Q: Which surface of the target does this nanobody cover?

A: The target is an HTH arsR-type domain-containing protein from Kocuria palustris, and the modelled site spans strands, their neighbouring loops and parts of the flanking helices. Every structure and outcome here comes from computation, not measurement.

Q: Here is the target sequence: MAYMMRVPSQPSAVHEAAQLLGNTLRLAILNLLREGPFSRAYAADRLGVNESNLSRQLSILTEHDLVTAEMMPGRGRPMLYAINEEAVETMLTLVGNYVRGLPLDRD

And here is the starting nanobody: EVQLVESGGGLVQPGGSLRLSCVGSGREVRFPSAGWYRQAPGQEPEFLARIFRNGYTYYADSVKGRFTISRDLAKSTVYLQMDYLKPEDTAVYYCNALDADRGISAWGQGTQVTVSS

Predicted structure:
Amino acid sequence: MAYMMRVPSQPSAVHEAAQLLGNTLRLAILNLLREGPFSRAYAADRLGVNESNLSRQLSILTEHDLVTAEMMPGRGRPMLYAINEEAVETMLTLVGNYVRGLPLDRD
Amino acid sequence: EVQLVESGGGLVQPGGSLRLSCVGSGREVRFPSAGWYRQAPGQEPEFLARIFRNGYTYYADSVKGRFTISRDLAKSTVYLQMDYLKPEDTAVYYCNALDADRGISAWGQGTQVTVSS
Repeated sequence: MAYMMRVPSQPSAVHEAAQLLGNTLRLAILNLLREGPFSRAYAADRLGVNESNLSRQLSILTEHDLVTAEMMPGRGRPMLYAINEEAVETMLTLVGNYVRGLPLDRD
Repeated sequence: EVQLVESGGGLVQPGGSLRLSCVGSGREVRFPSAGWYRQAPGQEPEFLARIFRNGYTYYADSVKGRFTISRDLAKSTVYLQMDYLKPEDTAVYYCNALDADRGISAWGQGTQVTVSS
């Protein structure tokens, strides 16, 4: 993940959220995956990016639990990627609360 | 806790038609986004069609013009009308439903479609 300046008084969770959400391709992936589980190839085609760049960003989202890898039922079960809505909403709420000066775990 | 059941598969001659149904069940079942996928033996799974929350539909090039996705939200049912079927359409067909706002994703068990003379 690209370097982002650390603000000493800012909670670590807010810093991490800013790093994860501060990328246009990652935001586009999260938006697309709200519509359903898709393969890496399909997502790359829909977003108009090469599969290598998409794969890198999917790995980051998966490592941080914003996206999950899902096996399609049946034989030769391929990897499809789906949004982890609970994790994404938690992160968006955390950032929103921080910016508004509210407690970070507020609903 | 959401369950999806596909039906409507079977044996059909080339050029024939089939209508698949995918019925959702469970507490307060809603599927603003749903789609159809298929997998033939020894092949990678293939996306076919999806209907989105706002009613927009999207089709894979391989089936565009021959397949039509639709839904009846009151019955928690998604349909796939398949026309002009070809032997290469032979596969197990799966439905997927997603309600991203509720964090719900589910797959059906699959229904076999066989296109053969």

Numbering runs sequentially along each chain, with no antibody scheme. If the binder's CDR3 takes A100P, is that worth keeping?

A: No, predicted binding declines. Neither the start nor this mutant settles into a reliable pose, so contacts cannot explain why. The start remains the running best.

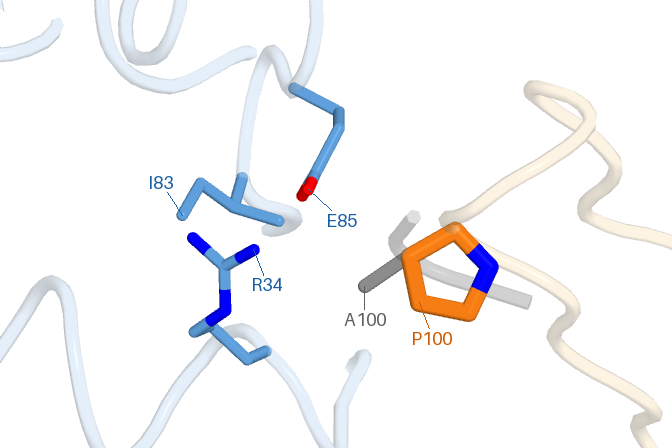
A100P is shown with target R34, I83 and E85, the old side chain in gray, the new in orange and the target's residues in blue. Dashes in these pictures mark polar contacts in a single prediction; the text goes by what most predictions agree on, which may be fewer bonds.

Q: Does S33H, in CDR1, give better affinity than the running best has?

A: No, poorer affinity is predicted. The binder still has no dependable placement from which to read a cause.

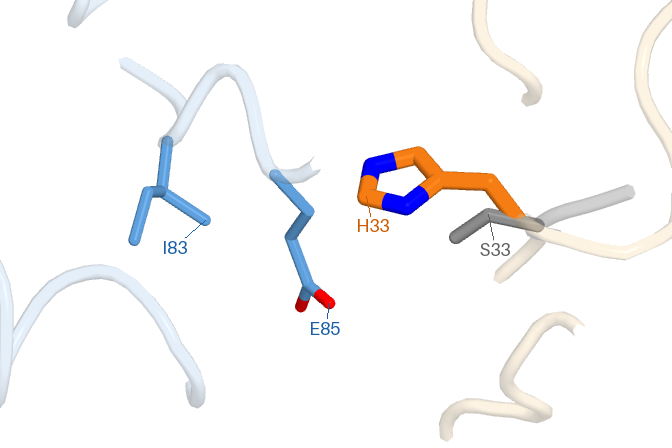
S33H is shown with target I83 and E85, the old binder laid onto the new pose.

Q: Rate N96Y, in CDR3, as positive, negative or null for affinity.

A: Negative, as modelled. With either side chain, the pose is too uncertain to interpret.

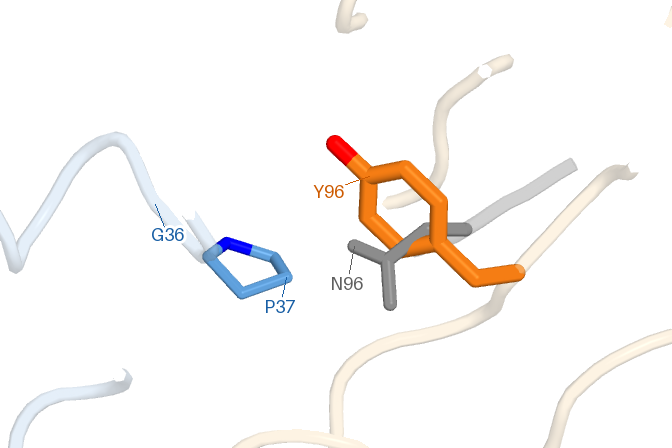
N96Y is shown with target G36 and P37.

Q: Does L98F, also in CDR3, push affinity up or down?

A: Up, in the prediction, making this the running best. A defined pose appears, with binder F98 resting against target R34, E35, G36, P37 and A82. The broad ring probably suits this helix-to-loop turn, where glycine, proline and a nearby alanine offer a shallow, largely nonpolar surface.

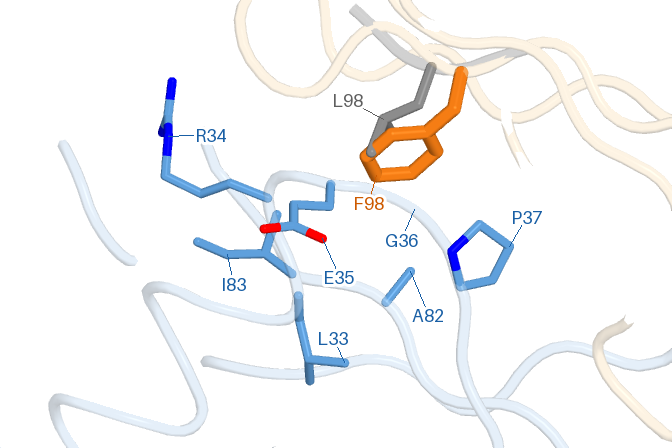
L98F is shown with target R34, E35, G36, P37 and A82.

Q: Would R50H in CDR2 with S105H in CDR3 be worth keeping?

A: No, predicted binding declines sharply. In the running best, binder R50 brushes target E35, G36 and P37, and binder S105 hydrogen-bonds to target E70. The mutant has no reliable pose, and neither mutation can be blamed alone.

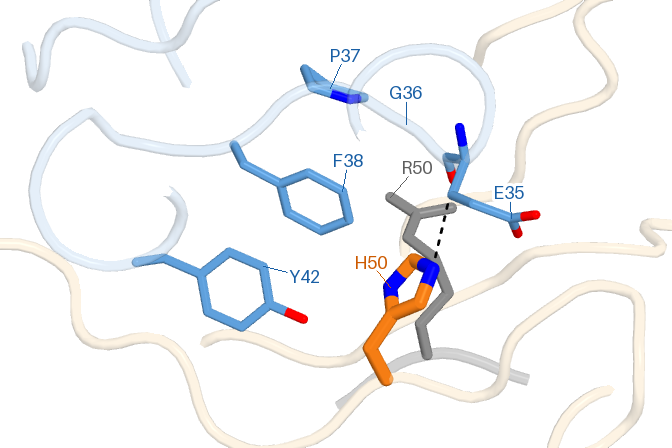
R50H is shown with target E35, G36, P37, F38 and Y42.

Q: Does A100P, now alongside F98, give better affinity than the running best?

A: Yes, far better predicted affinity, and it carries forward. Binder A100 lies against target R34, whereas P100 lies against target E85, and both it and binder D101 form backbone hydrogen bonds with that residue. In the framework, Q39 gains a bond to the backbone of target R75, P45 trades target M79 and L80 for P78, and E44 leaves M79.

Proline restricts the backbone and may hold CDR3 in shape to meet the start of the target helix. Given its earlier failure, the benefit seems to depend on F98.

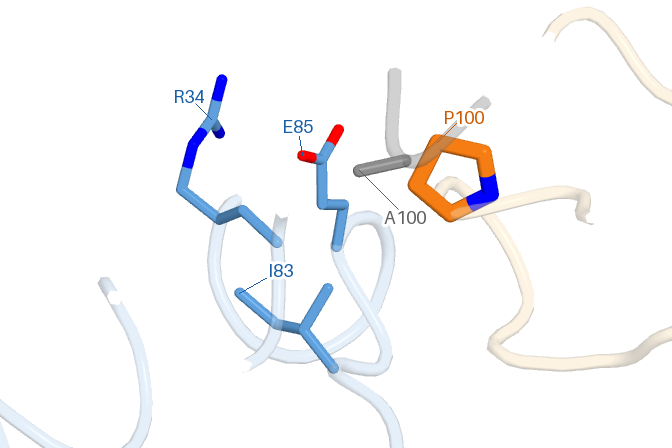
A100P is shown in the F98 binder with target R34, I83 and E85.

Q: Is S105K positive, negative or null for affinity?

A: Strongly negative, by prediction. Binder S105 hydrogen-bonds to target E70 through both backbone and side chain, and with lysine the pose becomes uncertain. Opposite charge apparently cannot replace a short, well-placed hydroxyl.

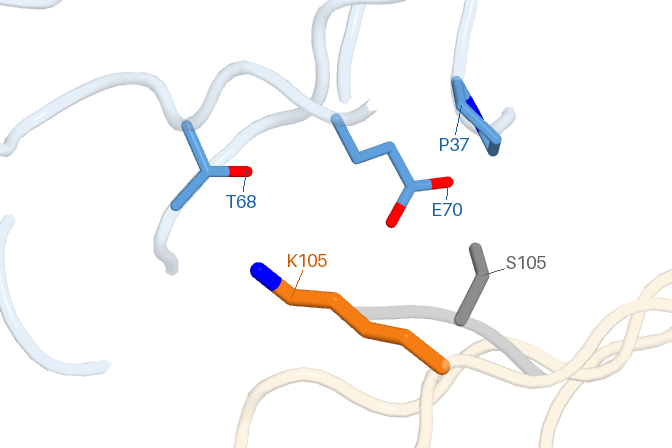
S105K is laid onto the earlier pose with target P37, T68 and E70.

Q: What is your view of R50Y: affinity up or down?

A: Far down, as computed. Binder R50 hydrogen-bonds to the backbone of target E35 and leans on G36, while the tyrosine mutant has no settled placement. Arginine's flexible reach and hydrogen-bond donors probably suit the exposed carbonyls at this helix end.

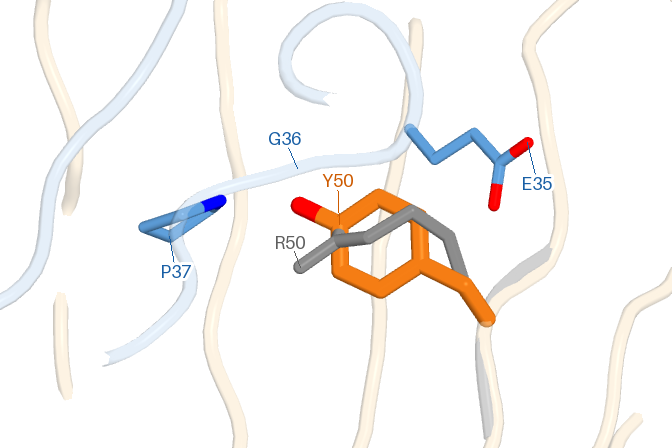
R50Y is laid onto the earlier pose with target E35, G36 and P37.

Q: If P100W and D101N go in together, are they worth keeping?

A: No, expected binding falls steeply. The original pair bonds to the backbone of target E85 and E86, and no dependable pose survives the swap. Bulky tryptophan might disrupt the loop, but its effect is not isolated.

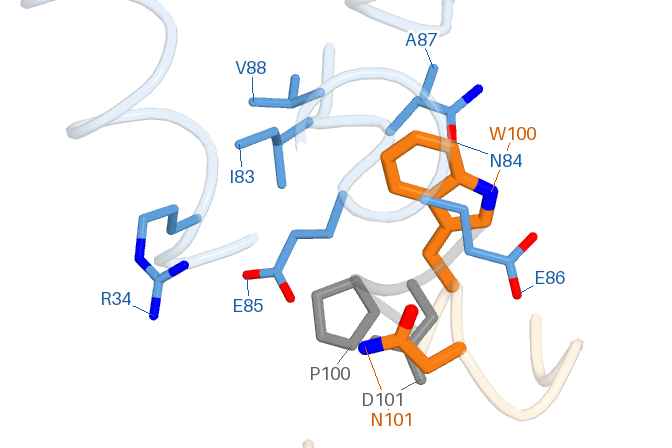
P100W and D101N are laid onto the earlier pose with target R34 and I83 through V88.

Q: Does F52N, in CDR2, beat the running best on affinity?

A: No, predicted affinity is about equal, so F52 stays. Its ring contacts target E35, while asparagine finds no steady partner. Shifts elsewhere may compensate: binder R50 gains a bond to the backbone of target G36, binder N96 settles against target P37, and binder Y58 moves from target R46 to E35.

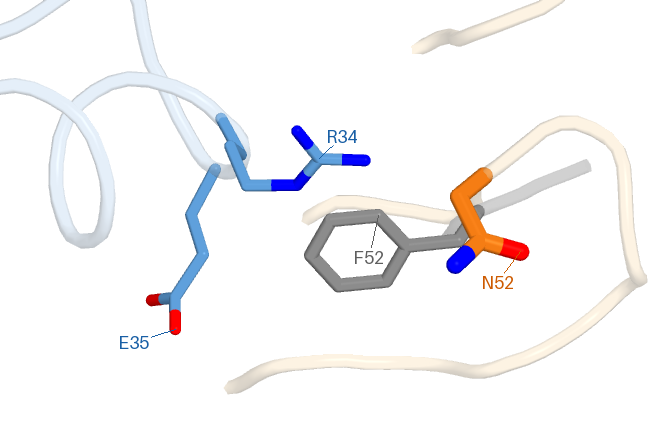
F52N is shown with target R34 and E35.

Q: How do you rate N96Y on the present running best?

A: Strongly negative for predicted affinity. Binder N96 only grazes target P37 and E70, yet tyrosine leaves the pose unresolved. Such light contacts do not explain so large a loss.

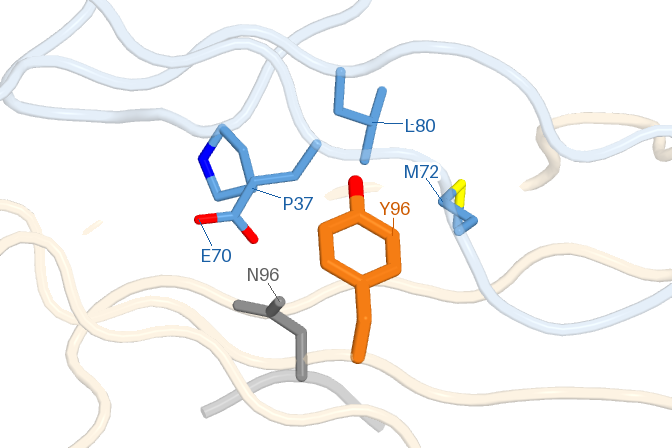
N96Y is shown with target P37, E70, M72 and L80.

Q: Which way does I104L, in CDR3, push affinity?

A: Down, in the model. Either side chain just skims target E70, and binder R50 and N96 even gain contacts, so the interface offers no clear reason.

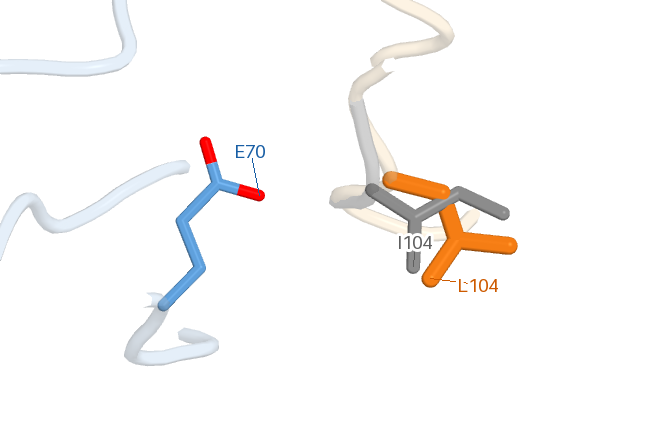
I104L is shown with target E70.

Q: Would F98K be worth adopting?

A: No, predicted binding declines greatly. Lysine forms a salt bridge with target E70 but gives up the ring's contacts with G36, P37 and A82. Binder P100 and D101 also lose their backbone bonds to target E85. An ion pair seems a poor exchange for packing that may support the whole loop.

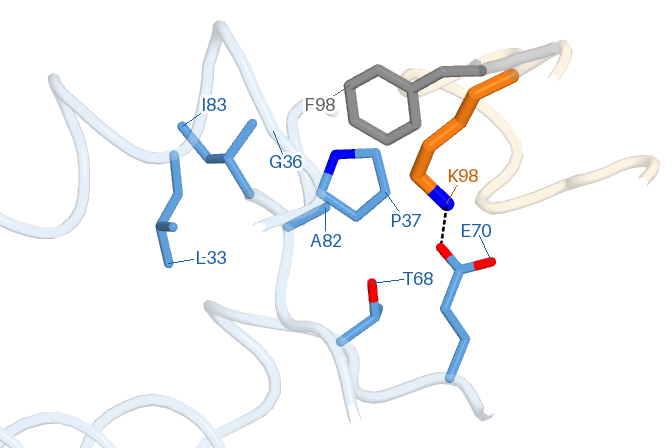
F98K is shown with target G36, P37, E70 and A82.

Q: Does G103L, in CDR3, improve on the running best's affinity?

A: No, much poorer affinity is expected. The backbone of binder G103 hydrogen-bonds to target T68 and to the backbone of I83, and with leucine the binder has no clear placement. So close an approach to the strands probably leaves little room for a side chain.

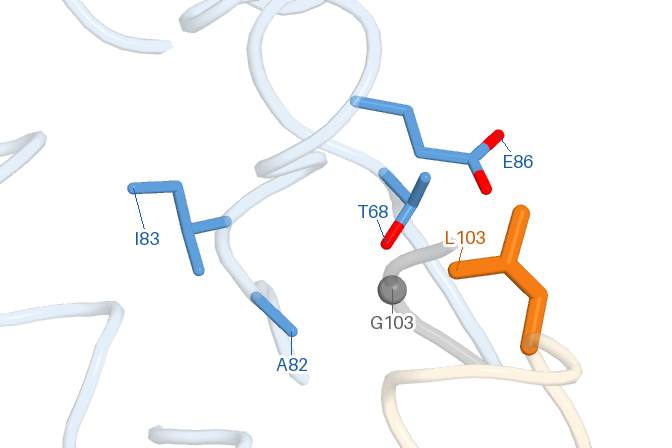
G103L is laid onto the earlier pose with target T68, A82, I83 and E86.

Q: Rate N96V with G103F: positive, negative or null?

A: Heavily negative for computed affinity. The pose that gives binder N96 its light contacts and G103 its backbone bonds is no longer reliable. Crowding at 103 would fit, though valine may contribute too.

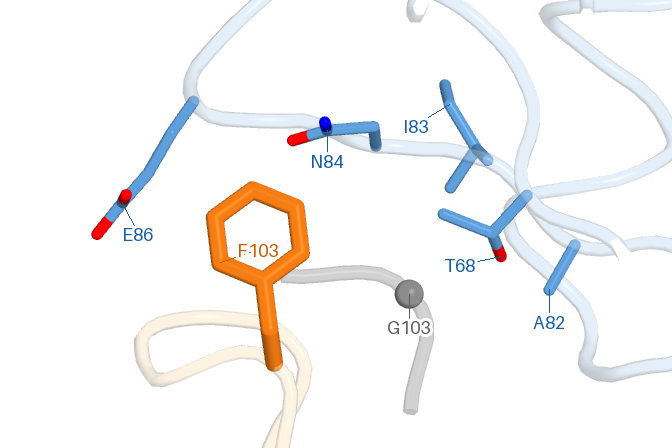
G103F is laid onto the earlier pose with target T68, A82, I83, N84 and E86.

Q: Does N96S send affinity up or down?

A: Well down, by prediction, and the pose again becomes uncertain. Small serine fails as large tyrosine does, so bulk alone is not the reason. Binder N96 may help shape CDR3, something its faint contacts with target P37 and E70 would not reveal.

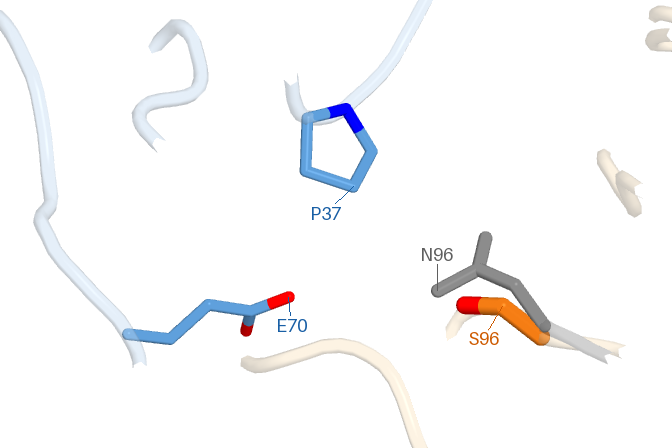
N96S is laid onto the earlier pose with target P37 and E70.

Q: If Y58N in CDR2 and D101R in CDR3 are adopted, are they worth keeping?

A: Yes, predicted binding improves, and this mutant becomes the running best. Binder Y58 lies against target R46 and hydrogen-bonds to it, while N58 bonds to target E35 instead. Binder R101 keeps the backbone bonds to target E85 and E86 and removes a negative charge beside E85, without forming a salt bridge. Binder R50 also gains a bond to the backbone of target G36. Less repulsion and the new bonds could each help, so neither mutation gets sole credit.

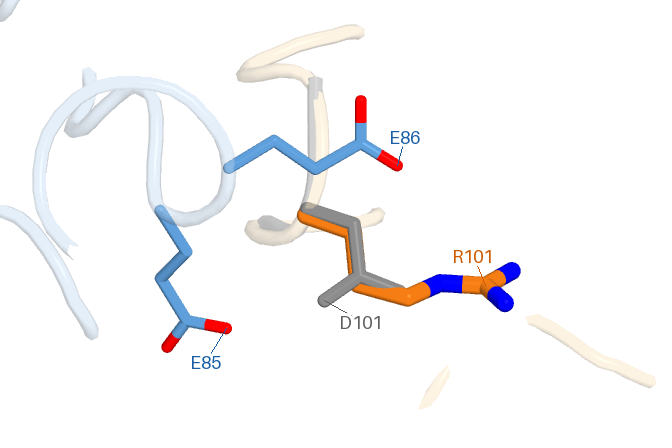
D101R is shown with target E85 and E86.

Q: Does N58I with F98L give better affinity than the running best?

A: No, poorer affinity is predicted. Binder I58 touches target E35 without the hydrogen bond, and L98 scarcely reaches G36, P37 and A82 on the target. Binder R50 also loses its bond to the backbone of target E35. The looser packing fits the earlier gain from L98F, but either mutation could contribute.

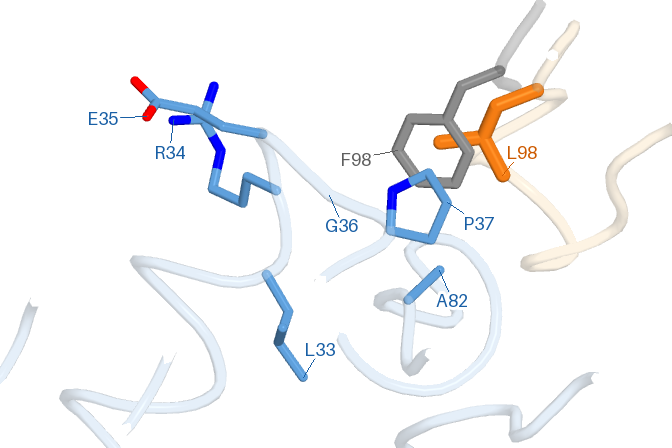
F98L is shown with target R34, E35, G36, P37 and A82.

Q: Is R102K, in CDR3, positive, negative or null for affinity?

A: Null, most likely, in the prediction, so R102 stays. Its salt bridge with target E86 gives way to simple contact from lysine. Binder F98 gains contact with target E35, and binder R50 loses its bond to target G36. That particular salt bridge appears dispensable, at least while the positive charge remains.

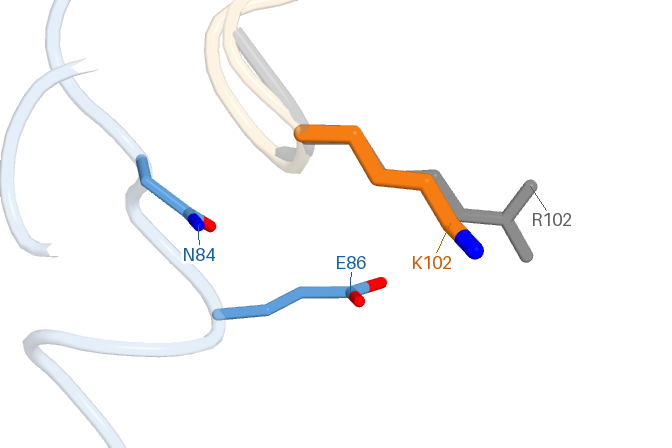
R102K is shown with target N84 and E86.

Q: Which design is best overall?

A: The one carrying Y58N, L98F, A100P and D101R, which has a confidently modelled interface and far better predicted binding than the start. Its sequence is: EVQLVESGGGLVQPGGSLRLSCVGSGREVRFPSAGWYRQAPGQEPEFLARIFRNGYTNYADSVKGRFTISRDLAKSTVYLQMDYLKPEDTAVYYCNAFDPRRGISAWGQGTQVTVSS

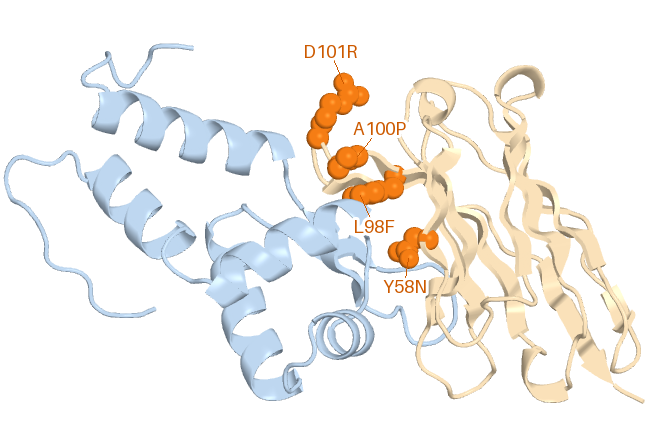
The whole final complex is shown with the target in pale blue, the binder in pale orange and the side chains that differ from the start as orange spheres.

Q: What does this target want from a binder?

A: The predictions favor an aromatic ring at binder 98 over target G36, P37 and A82 and, with that in place, proline at 100 for backbone bonding to target E85. They favor glycine at 103 against the strands, serine at 105 for target E70, arginine at 50 for the backbone of target E35 and G36, and asparagine at 96 despite its sparse contacts. Polar N58 and positive R101 are favored as a pair, each facing target glutamate. Framework aromatics complete the modelled interface: Y37, Y94 and W107 gather around target M72, and F47 meets target F38 and Y42.

Binder positions 52 and 102 tolerate asparagine and lysine respectively. The predictions argue against lysine at 98 or 105, bulk at 103, tyrosine at 50 and even leucine at 104. On this glutamate-rich surface, they favor close packing and backbone hydrogen bonds over simply adding positive charge.